# Reading a nanobody interface on archaeal ribosomal protein eS17

The surface covered by this nanobody was mostly helical, with adjoining loops, and it mixed charged side chains with exposed hydrophobic ones. It belonged to eS17, a protein of the small ribosomal subunit in Archaea.

The target sequence was: MGRIKTTLIKRSSRQLIEKSPESFGKTFEENKKALGSTLPSKRMRNQIAGYIARINKNTKKIIDDGESNTDD

The starting nanobody was: EVQLVESGGGLVQPGRSLTLSCAASGFTGIYLVMGWYRQAPGKQRELVAAIWSKNIEYADSVKGRFTISRDNAKNSIYLQMNSLRPEDTALYYCARADLLGGDRYRMYWGQGTQVTVSS

Modelled complex:
């Protein structure tokens, strides 16, 4: 089974979204461009760009549902 | 403690404008989205507008009339409502969703601000 993202990639992605949420979108390519050369490697940049794209696409479903998916 | 504070609702005549504001404070989760929902008497709550990252979505019934915007520095969103119609009458809720971890998310809701459009 392949792993899509590591813990480091997920944490870095979440921090980037928190700091500059308006910088990213739903596509890999726009997120890759937004990250540019600010990260230690192209592989890390690509992994972060992809994960952010997934988060933003999944957020559309959250908006449509209008409900938490937690038991709290 | 988490808090969503709405303001700007009121009674206005058809064709007029209102601006709703919502300030978020006390949140510790990872921001995903903020938006506006509304509920008219006897109806289900419906999405009005949402903003997340570079994305904005509107309900078809408000496209071209309403504009959502966000001020990251103030952790606030706004809804500019132009050309108001009687069918826009509703309780308008500010909502925010946070990513808690994995695929888990939590929606938070304000108390609502009443918008009434009447002759």
């Amino acid at each position: 089974m392949g792993r899509i993202k590591t813990t480091l990639i997920k944490r870095s992605s979440r921090q980037l979204i928190e700091k500059s949420p308006e910088s990213f979108g739903k596509t890999f390519e726009e997120n890759k461009k937004a990250l540019g050369s600010t990260l230690p490697s192209k592989r890390m940049r690509n992994q972060i760009a992809g994960y952010i794209a997934r988060i933003n696409k999944n957020t559309k479903k959250i908006i449509d549902d209008g409900e938490s998916n937690t038991d709290d | 403690e988490v808090q969503l504070v709405e303001s700007g609702g009121g009674l206005v005549q058809p064709g007029r404008s209102l601006t709703l504001s919502c300030a978020a404070s006390g949140f510790t989760g990872i921001y995903l989205v903020m938006g506006w929902y509304r509920q008219a008497p006897g109806k289900q709550r419906e999405l009005v507008a949402a903003i997340w990252s570079k994305n904005i979505e509107y309900a078809d019934s408000v496209k071209g009339r309403f504009t959502i915007s966000r001020d990251n520095a103030k952790n606030s969103i706004y809804l500019q409502m132009n050309s108001l119609r009687p069918e826009d009458t509703a309780l308008y809720y500010c909502a925010r969703a946070d990513l808690l971890g994995g695929d888990r998310y939590r929606m938070y809701w304000g108390q609502g601000t009443q918008v009434t459009v009447s002759s």

Residues are numbered sequentially along each chain, without an antibody numbering scheme. All structures and outcomes here were predicted by computation, and none was checked at the bench.

At the start, the binder's first two recognition loops, CDR1 and CDR2, lay across target residues Arg14 to Lys26 and Asn56 to Ile63, while CDR3 reached toward the target's acidic tail. Each mutant was made from the best design so far, called the parent, and compared with it.

## G29R

We begin in CDR1, where binder Gly29, which had no lasting contact with the target, became arginine. The change was predicted to be harmless but no help, and the parent was kept. Arg29 found no steady partner either. Nearby, binder Arg70 gained a salt bridge to target Glu22 and binder Ile30 left target Arg14, shifts that apparently added up to little.

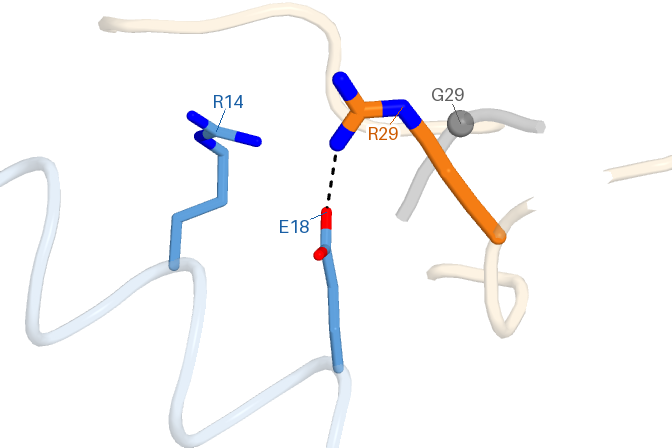
G29R near target Arg14 and Glu18, with the old binder laid onto the new pose, the old side chain in gray, the new one in orange and target residues in blue. Dashes in these pictures mark polar contacts in a single prediction; the text counts only contacts that most of the models share.

## L100N

Binder Leu100 in CDR3 only grazed target Thr70, and this mutant put a polar asparagine in its place. The modelled interaction stayed about as strong, so the parent remained. Asn100 made no steady contact. A leucine so loosely engaged probably buried little surface, leaving little to lose.

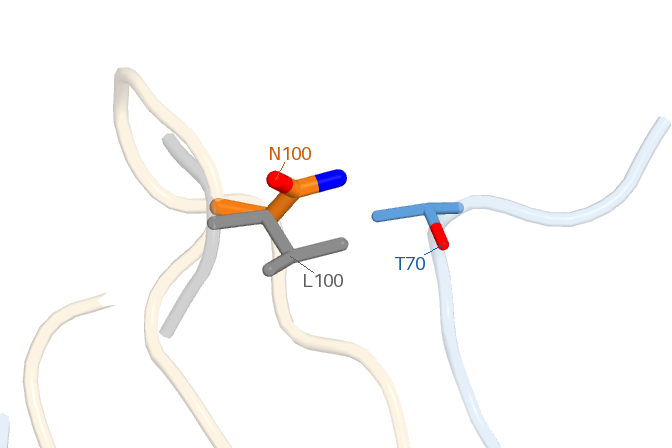
L100N beside target Thr70.

## V33A

Binder Val33 in CDR1 rested against target Thr59 and Ile63, and it was trimmed to alanine. This mutant was predicted to bind far more tightly, and it became the parent.

Ala33 kept only the contact with Ile63, but look at its surroundings. Binder Leu32 now met target Ile55, binder Tyr37 met target Gly66, and binder Trp52 reached target Lys26, although CDR3 gave up some hydrogen bonds to the tail. The branched valine may have propped the surfaces apart, so that a smaller residue let its neighbours settle against the helix.

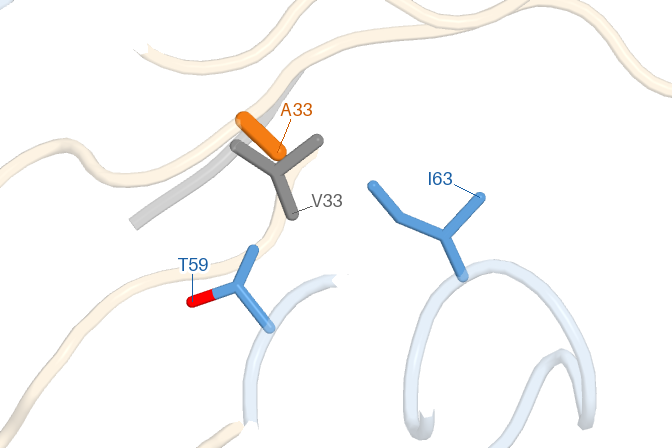
V33A facing target Thr59 and Ile63.

## L99W

In the new parent, binder Leu99 in CDR3 lay against target Arg14 and Ile55. When it was exchanged for tryptophan, the modelled interface deteriorated, and the change was dropped. Trp99 still touched Arg14 but not Ile55, and binder Leu32 lost Ile55 as well. The broad, rigid ring probably fitted this spot less well than leucine and disturbed the packing beside it.

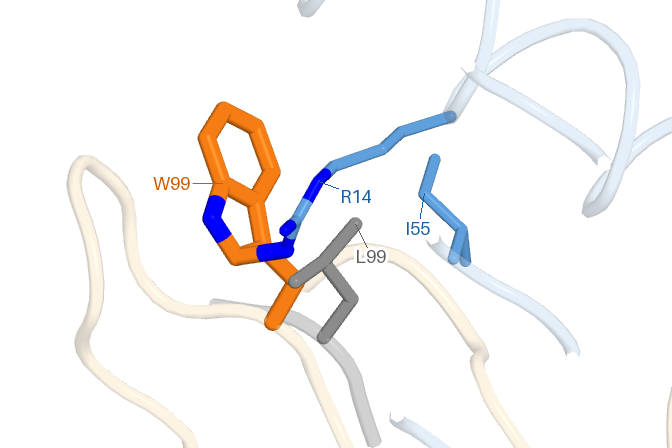
L99W with target Arg14 and Ile55.

## W52Y and A97V

Here binder Trp52 in CDR2 became tyrosine, and Ala97 in CDR3 became valine. The tryptophan had spread over target Lys26, Asn56, Thr59, Lys60 and Ile63, with a hydrogen bond to the Asn56 backbone, while the alanine had just brushed target Ile62. The modelled interaction got stronger, and both changes were carried forward.

Tyr52 let go of Asn56, kept the other partners and added a hydrogen bond to Lys26. Val97 made fuller hydrophobic contact with Ile62. Either the new polar link or the better filled gap could have helped, and since they arrived together, neither could be credited alone.

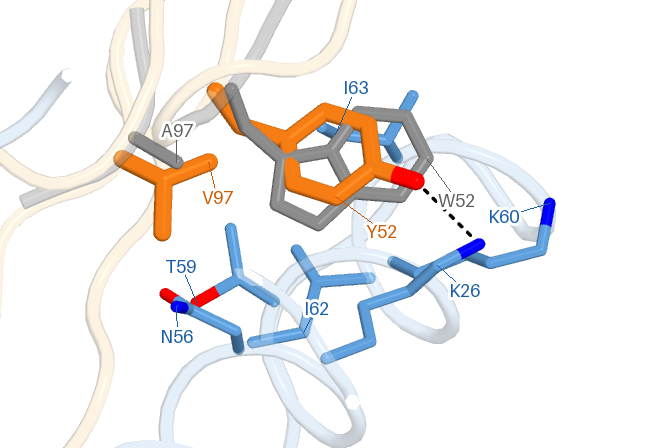
W52Y and A97V among target Lys26, Asn56, Thr59, Lys60, Ile62 and Ile63.

## A33G and Y52P

Binder Ala33, which touched target Ile63, became glycine, and binder Tyr52, which engaged target Lys26, Thr59, Lys60 and Ile63, became proline. Predicted binding was about the same, and the parent stayed in place.

Gly33 had no steady contact and Pro52 retained only Ile63, but binder Leu32 and Val97 both picked up target Thr59. That repacking may have offset the losses. At least alongside Gly33, an aromatic ring at position 52 was dispensable.

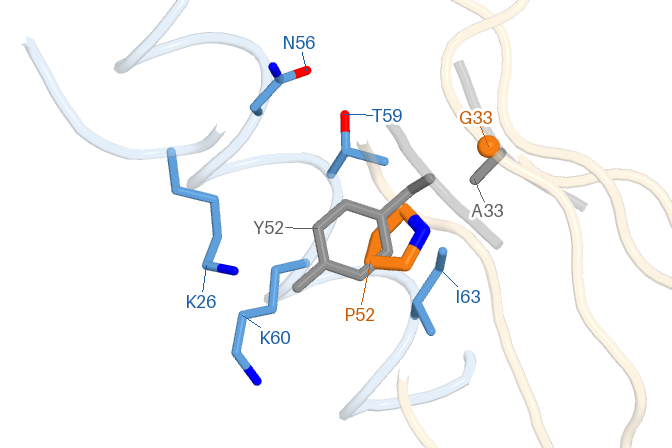
Y52P and A33G with target Lys26, Asn56, Thr59, Lys60 and Ile63.

## Y105F

Binder Tyr105 in CDR3 now lay along target Ile55, Asn58 and Ile62 and hydrogen-bonded to Asn58. Removing its hydroxyl to give phenylalanine was predicted to be harmless, though with no gain the parent was retained. Phe105 covered the same residues without the hydrogen bond. This suggested that the ring mattered more than the hydroxyl, as often happens where water can supply an equivalent bond.

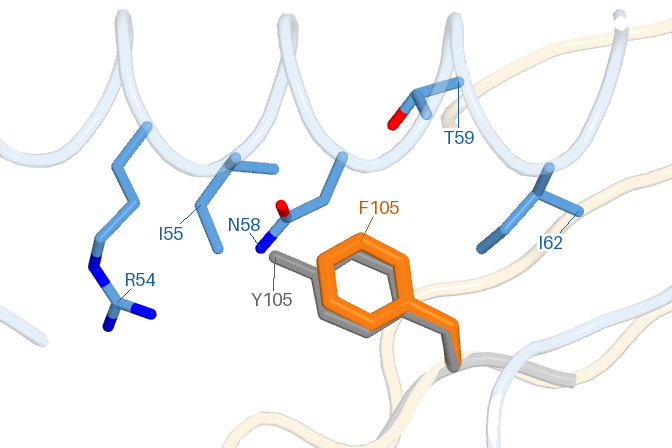
Y105F alongside target Arg54, Ile55, Asn58, Thr59 and Ile62.

## V97W and M107N

Within CDR3, binder Val97 became tryptophan and Met107 became asparagine. The valine had touched target Ile62, and the methionine had stretched across target Ile62, Gly66, Glu67 and Ser68. The modelled interaction got much weaker, and the pair was discarded.

Trp97 reached both Ile62 and Ile63, whereas Asn107 held only Ser68, and binder Leu99 came away from target Ile55. Crowding by the large ring, loss of methionine's flexible nonpolar cover, or both could have been responsible.

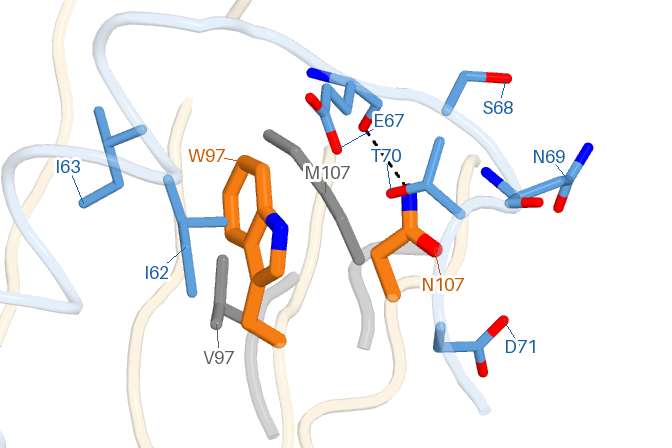
M107N and V97W with target Ile62, Ile63 and the stretch from Glu67 to Asp71.

## L32Y and R104N

Binder Leu32 in CDR1, seated on target Ile55, became tyrosine, while Arg104 in CDR3, in only glancing contact with target Asp71, became asparagine. The mutant was predicted to bind far more weakly and was set aside.

Asn104 had no steady partner. Tyr32 touched target Ile17, Ile55, Asn56 and Thr59 and hydrogen-bonded to both the side chain and backbone of Asn56. Yet binder Tyr31 lost target Pro21, and binder Ala33 lost target Ile63. The tyrosine may have won its contacts by displacing its neighbours, although the two changes were not separated.

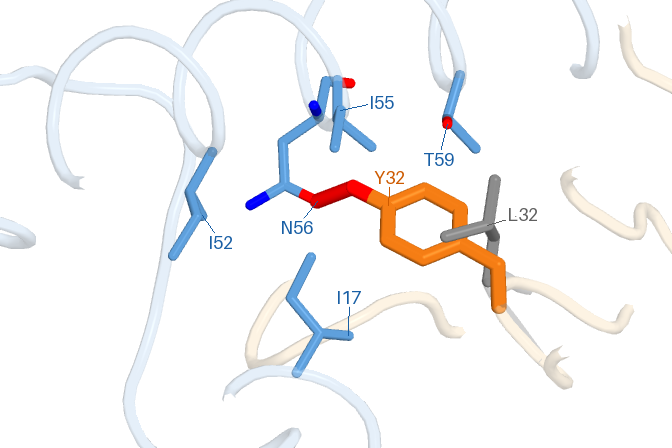
L32Y among target Ile17, Ile52, Ile55, Asn56 and Thr59.

## D103V

Binder Asp103 in CDR3 formed salt bridges with target Lys10 and Arg14, and it leaned on and hydrogen-bonded to target Tyr51. Replacing it with valine was predicted to be harmful, so aspartate stayed. Val103 made no lasting contact, and binder Leu99 lost target Ile55. The likely reason was that a carboxylate complemented this basic patch, while valine offered neither a charge nor a side-chain hydrogen bond.

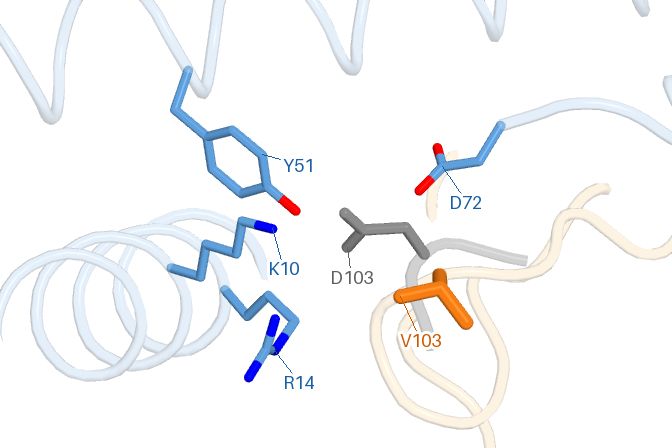
D103V with target Lys10, Arg14, Tyr51 and Asp72.

## I30V

Back in CDR1, binder Ile30 rested on target Arg14 and Glu18, and it was shortened to valine. The modelled interface neither improved nor deteriorated, leaving the parent as it was. Val30 kept Arg14 and traded Glu18 for Ile17. Either branched side chain seemed adequate against this helix.

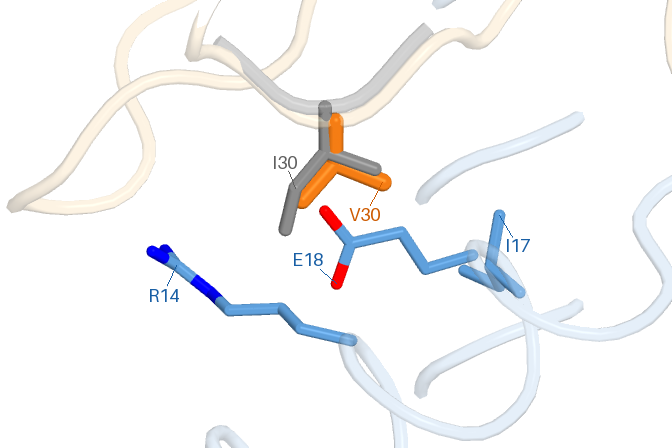
I30V next to target Arg14, Ile17 and Glu18.

## L99D

Binder Leu99, lying against target Arg14 and Ile55, was this time changed to aspartate. The modelled interaction got weaker, and leucine was retained.

Asp99 did form a salt bridge with Arg14. However, both it and binder Leu32 were now out of contact with Ile55, and binder Asp103 lost its bridge to target Lys10. Tryptophan at position 99 had brought those same losses, which suggested that a medium-sized aliphatic residue best supported the surrounding contacts.

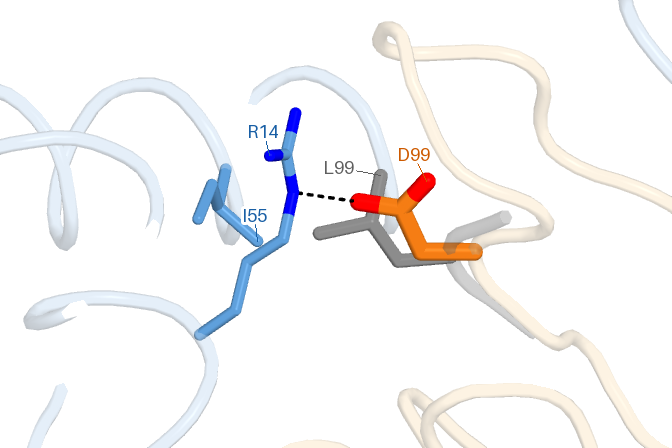
L99D with target Arg14 and Ile55.

## R104L

Binder Arg104, which scarcely reached target Asp71, became leucine. The change was predicted to be harmless, with no advantage, and it was not adopted. Leu104 settled against target Thr70. The positive charge apparently contributed little here despite the acidic tail nearby, or else the new packing made up for it.

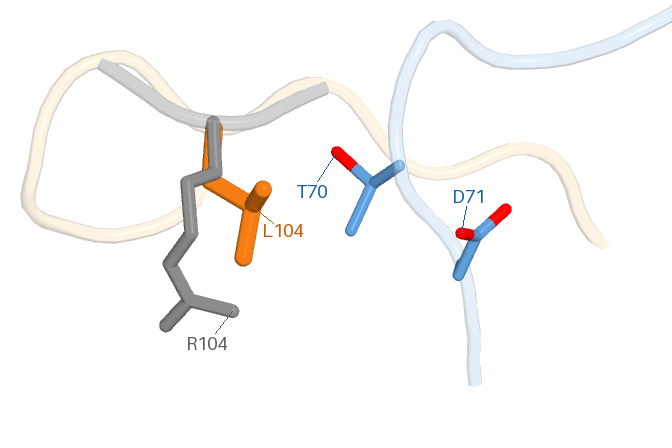
R104L near target Thr70 and Asp71.

## L32Y and G102W

This mutant combined tyrosine in place of binder Leu32, which sat on target Ile55, with tryptophan in place of Gly102, a CDR3 residue that skimmed target Arg14. The modelled interface deteriorated sharply, and neither change was kept.

Trp102 met target Lys10 and its backbone hydrogen-bonded to target Tyr51, while binder Asp103 lost its bridge to Lys10. Tyr32 made the same contacts as in the earlier pairing, and again binder Tyr31 and Ala33 lost target Pro21 and Ile63. The repeated pattern cast suspicion on the tyrosine, but it was never tried alone.

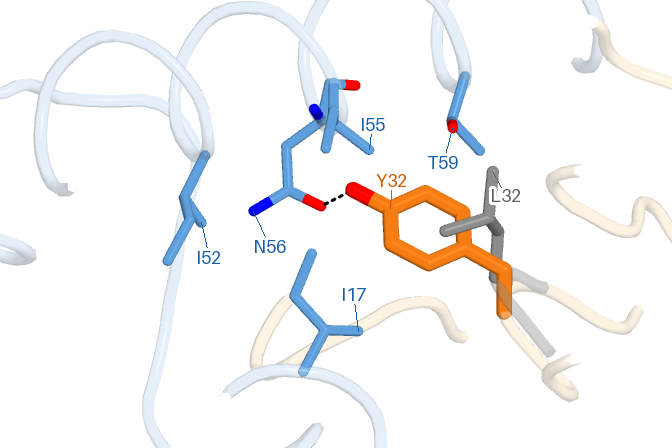
L32Y in this mutant, with target Ile17, Ile52, Ile55, Asn56 and Thr59.

## K54M

Binder Lys54 in CDR2 touched target Glu22, Phe24 and Gly25, with a backbone-to-backbone hydrogen bond to Phe24 and a salt bridge to target Glu30. With methionine there, predicted binding hardly moved, and the parent was kept. Met54 gave up both glutamates but preserved the backbone bond and the packing against Phe24 and Gly25. The salt bridge was probably worth little, as is common for ion pairs near solvent.

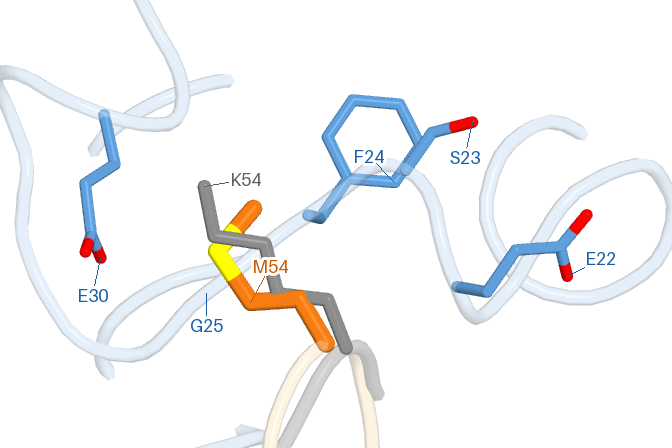
K54M with target Glu22, Ser23, Phe24, Gly25 and Glu30.

## S53G

Binder Ser53 in CDR2 lay in faint contact with target Pro21, Glu22, Phe24, Gly25 and Asn56, and it was reduced to glycine. The change was predicted to be helpful, and this mutant became the parent.

Gly53 brushed nearly the same residues, so its own contacts did not explain the gain. In the binder's framework, Asn72 regained a hydrogen bond to target Glu22. Losing the side chain, or gaining glycine's backbone freedom, may have let the loop sit more comfortably.

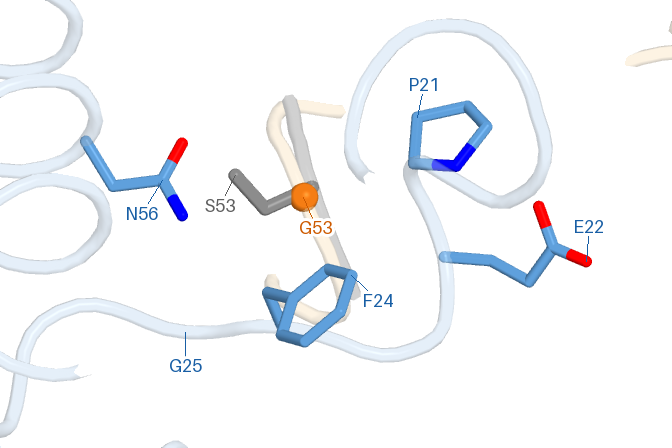
S53G near target Pro21, Glu22, Phe24, Gly25 and Asn56.

## The changes taken together

The best design overall carried V33A, W52Y, S53G and A97V. It was predicted to bind far more tightly than the starting nanobody, and its interface was modelled with confidence.

Its sequence was: EVQLVESGGGLVQPGRSLTLSCAASGFTGIYLAMGWYRQAPGKQRELVAAIYGKNIEYADSVKGRFTISRDNAKNSIYLQMNSLRPEDTALYYCARVDLLGGDRYRMYWGQGTQVTVSS

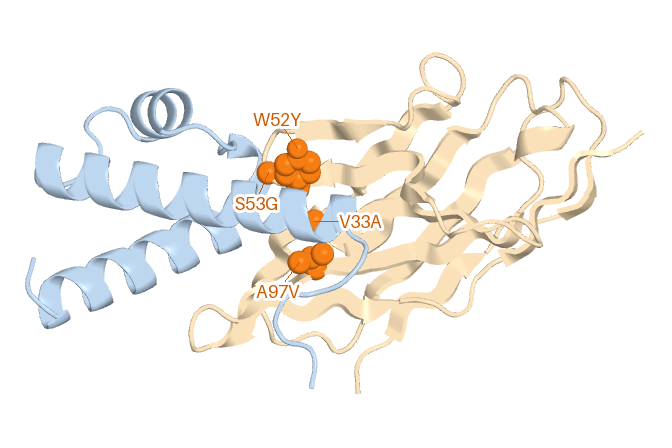
The whole final complex, with the target in pale blue, the binder in pale orange and the side chains that differ from the start as orange spheres.

So what did this target want from a binder? Along the target helix bearing Ile55, Ile62 and Ile63, the predictions favored closely fitted nonpolar side chains. The clearest preference was for a small residue at binder position 33, where alanine far outdid valine. Around it, the interface rested on binder Leu32, Met107, an aromatic ring at 105, and the jointly introduced Tyr52 and Val97.

At the target's basic patch of Lys10 and Arg14, the predictions favored aspartate at binder position 103 and leucine at 99. Near target Pro21 to Gly25, they favored glycine at binder position 53, while either lysine or methionine at 54 maintained the backbone hydrogen bond. Binder positions 29, 30, 100 and 104 tolerated the single changes tried.

The predictions argued against replacing the carboxylate at 103 with a nonpolar group, against extra bulk or a negative charge at 99, and, with the caution due to paired changes, against large aromatic residues at 32 and 97. Across these mutants, a side chain's new contacts were a poor guide unless its neighbours kept theirs too.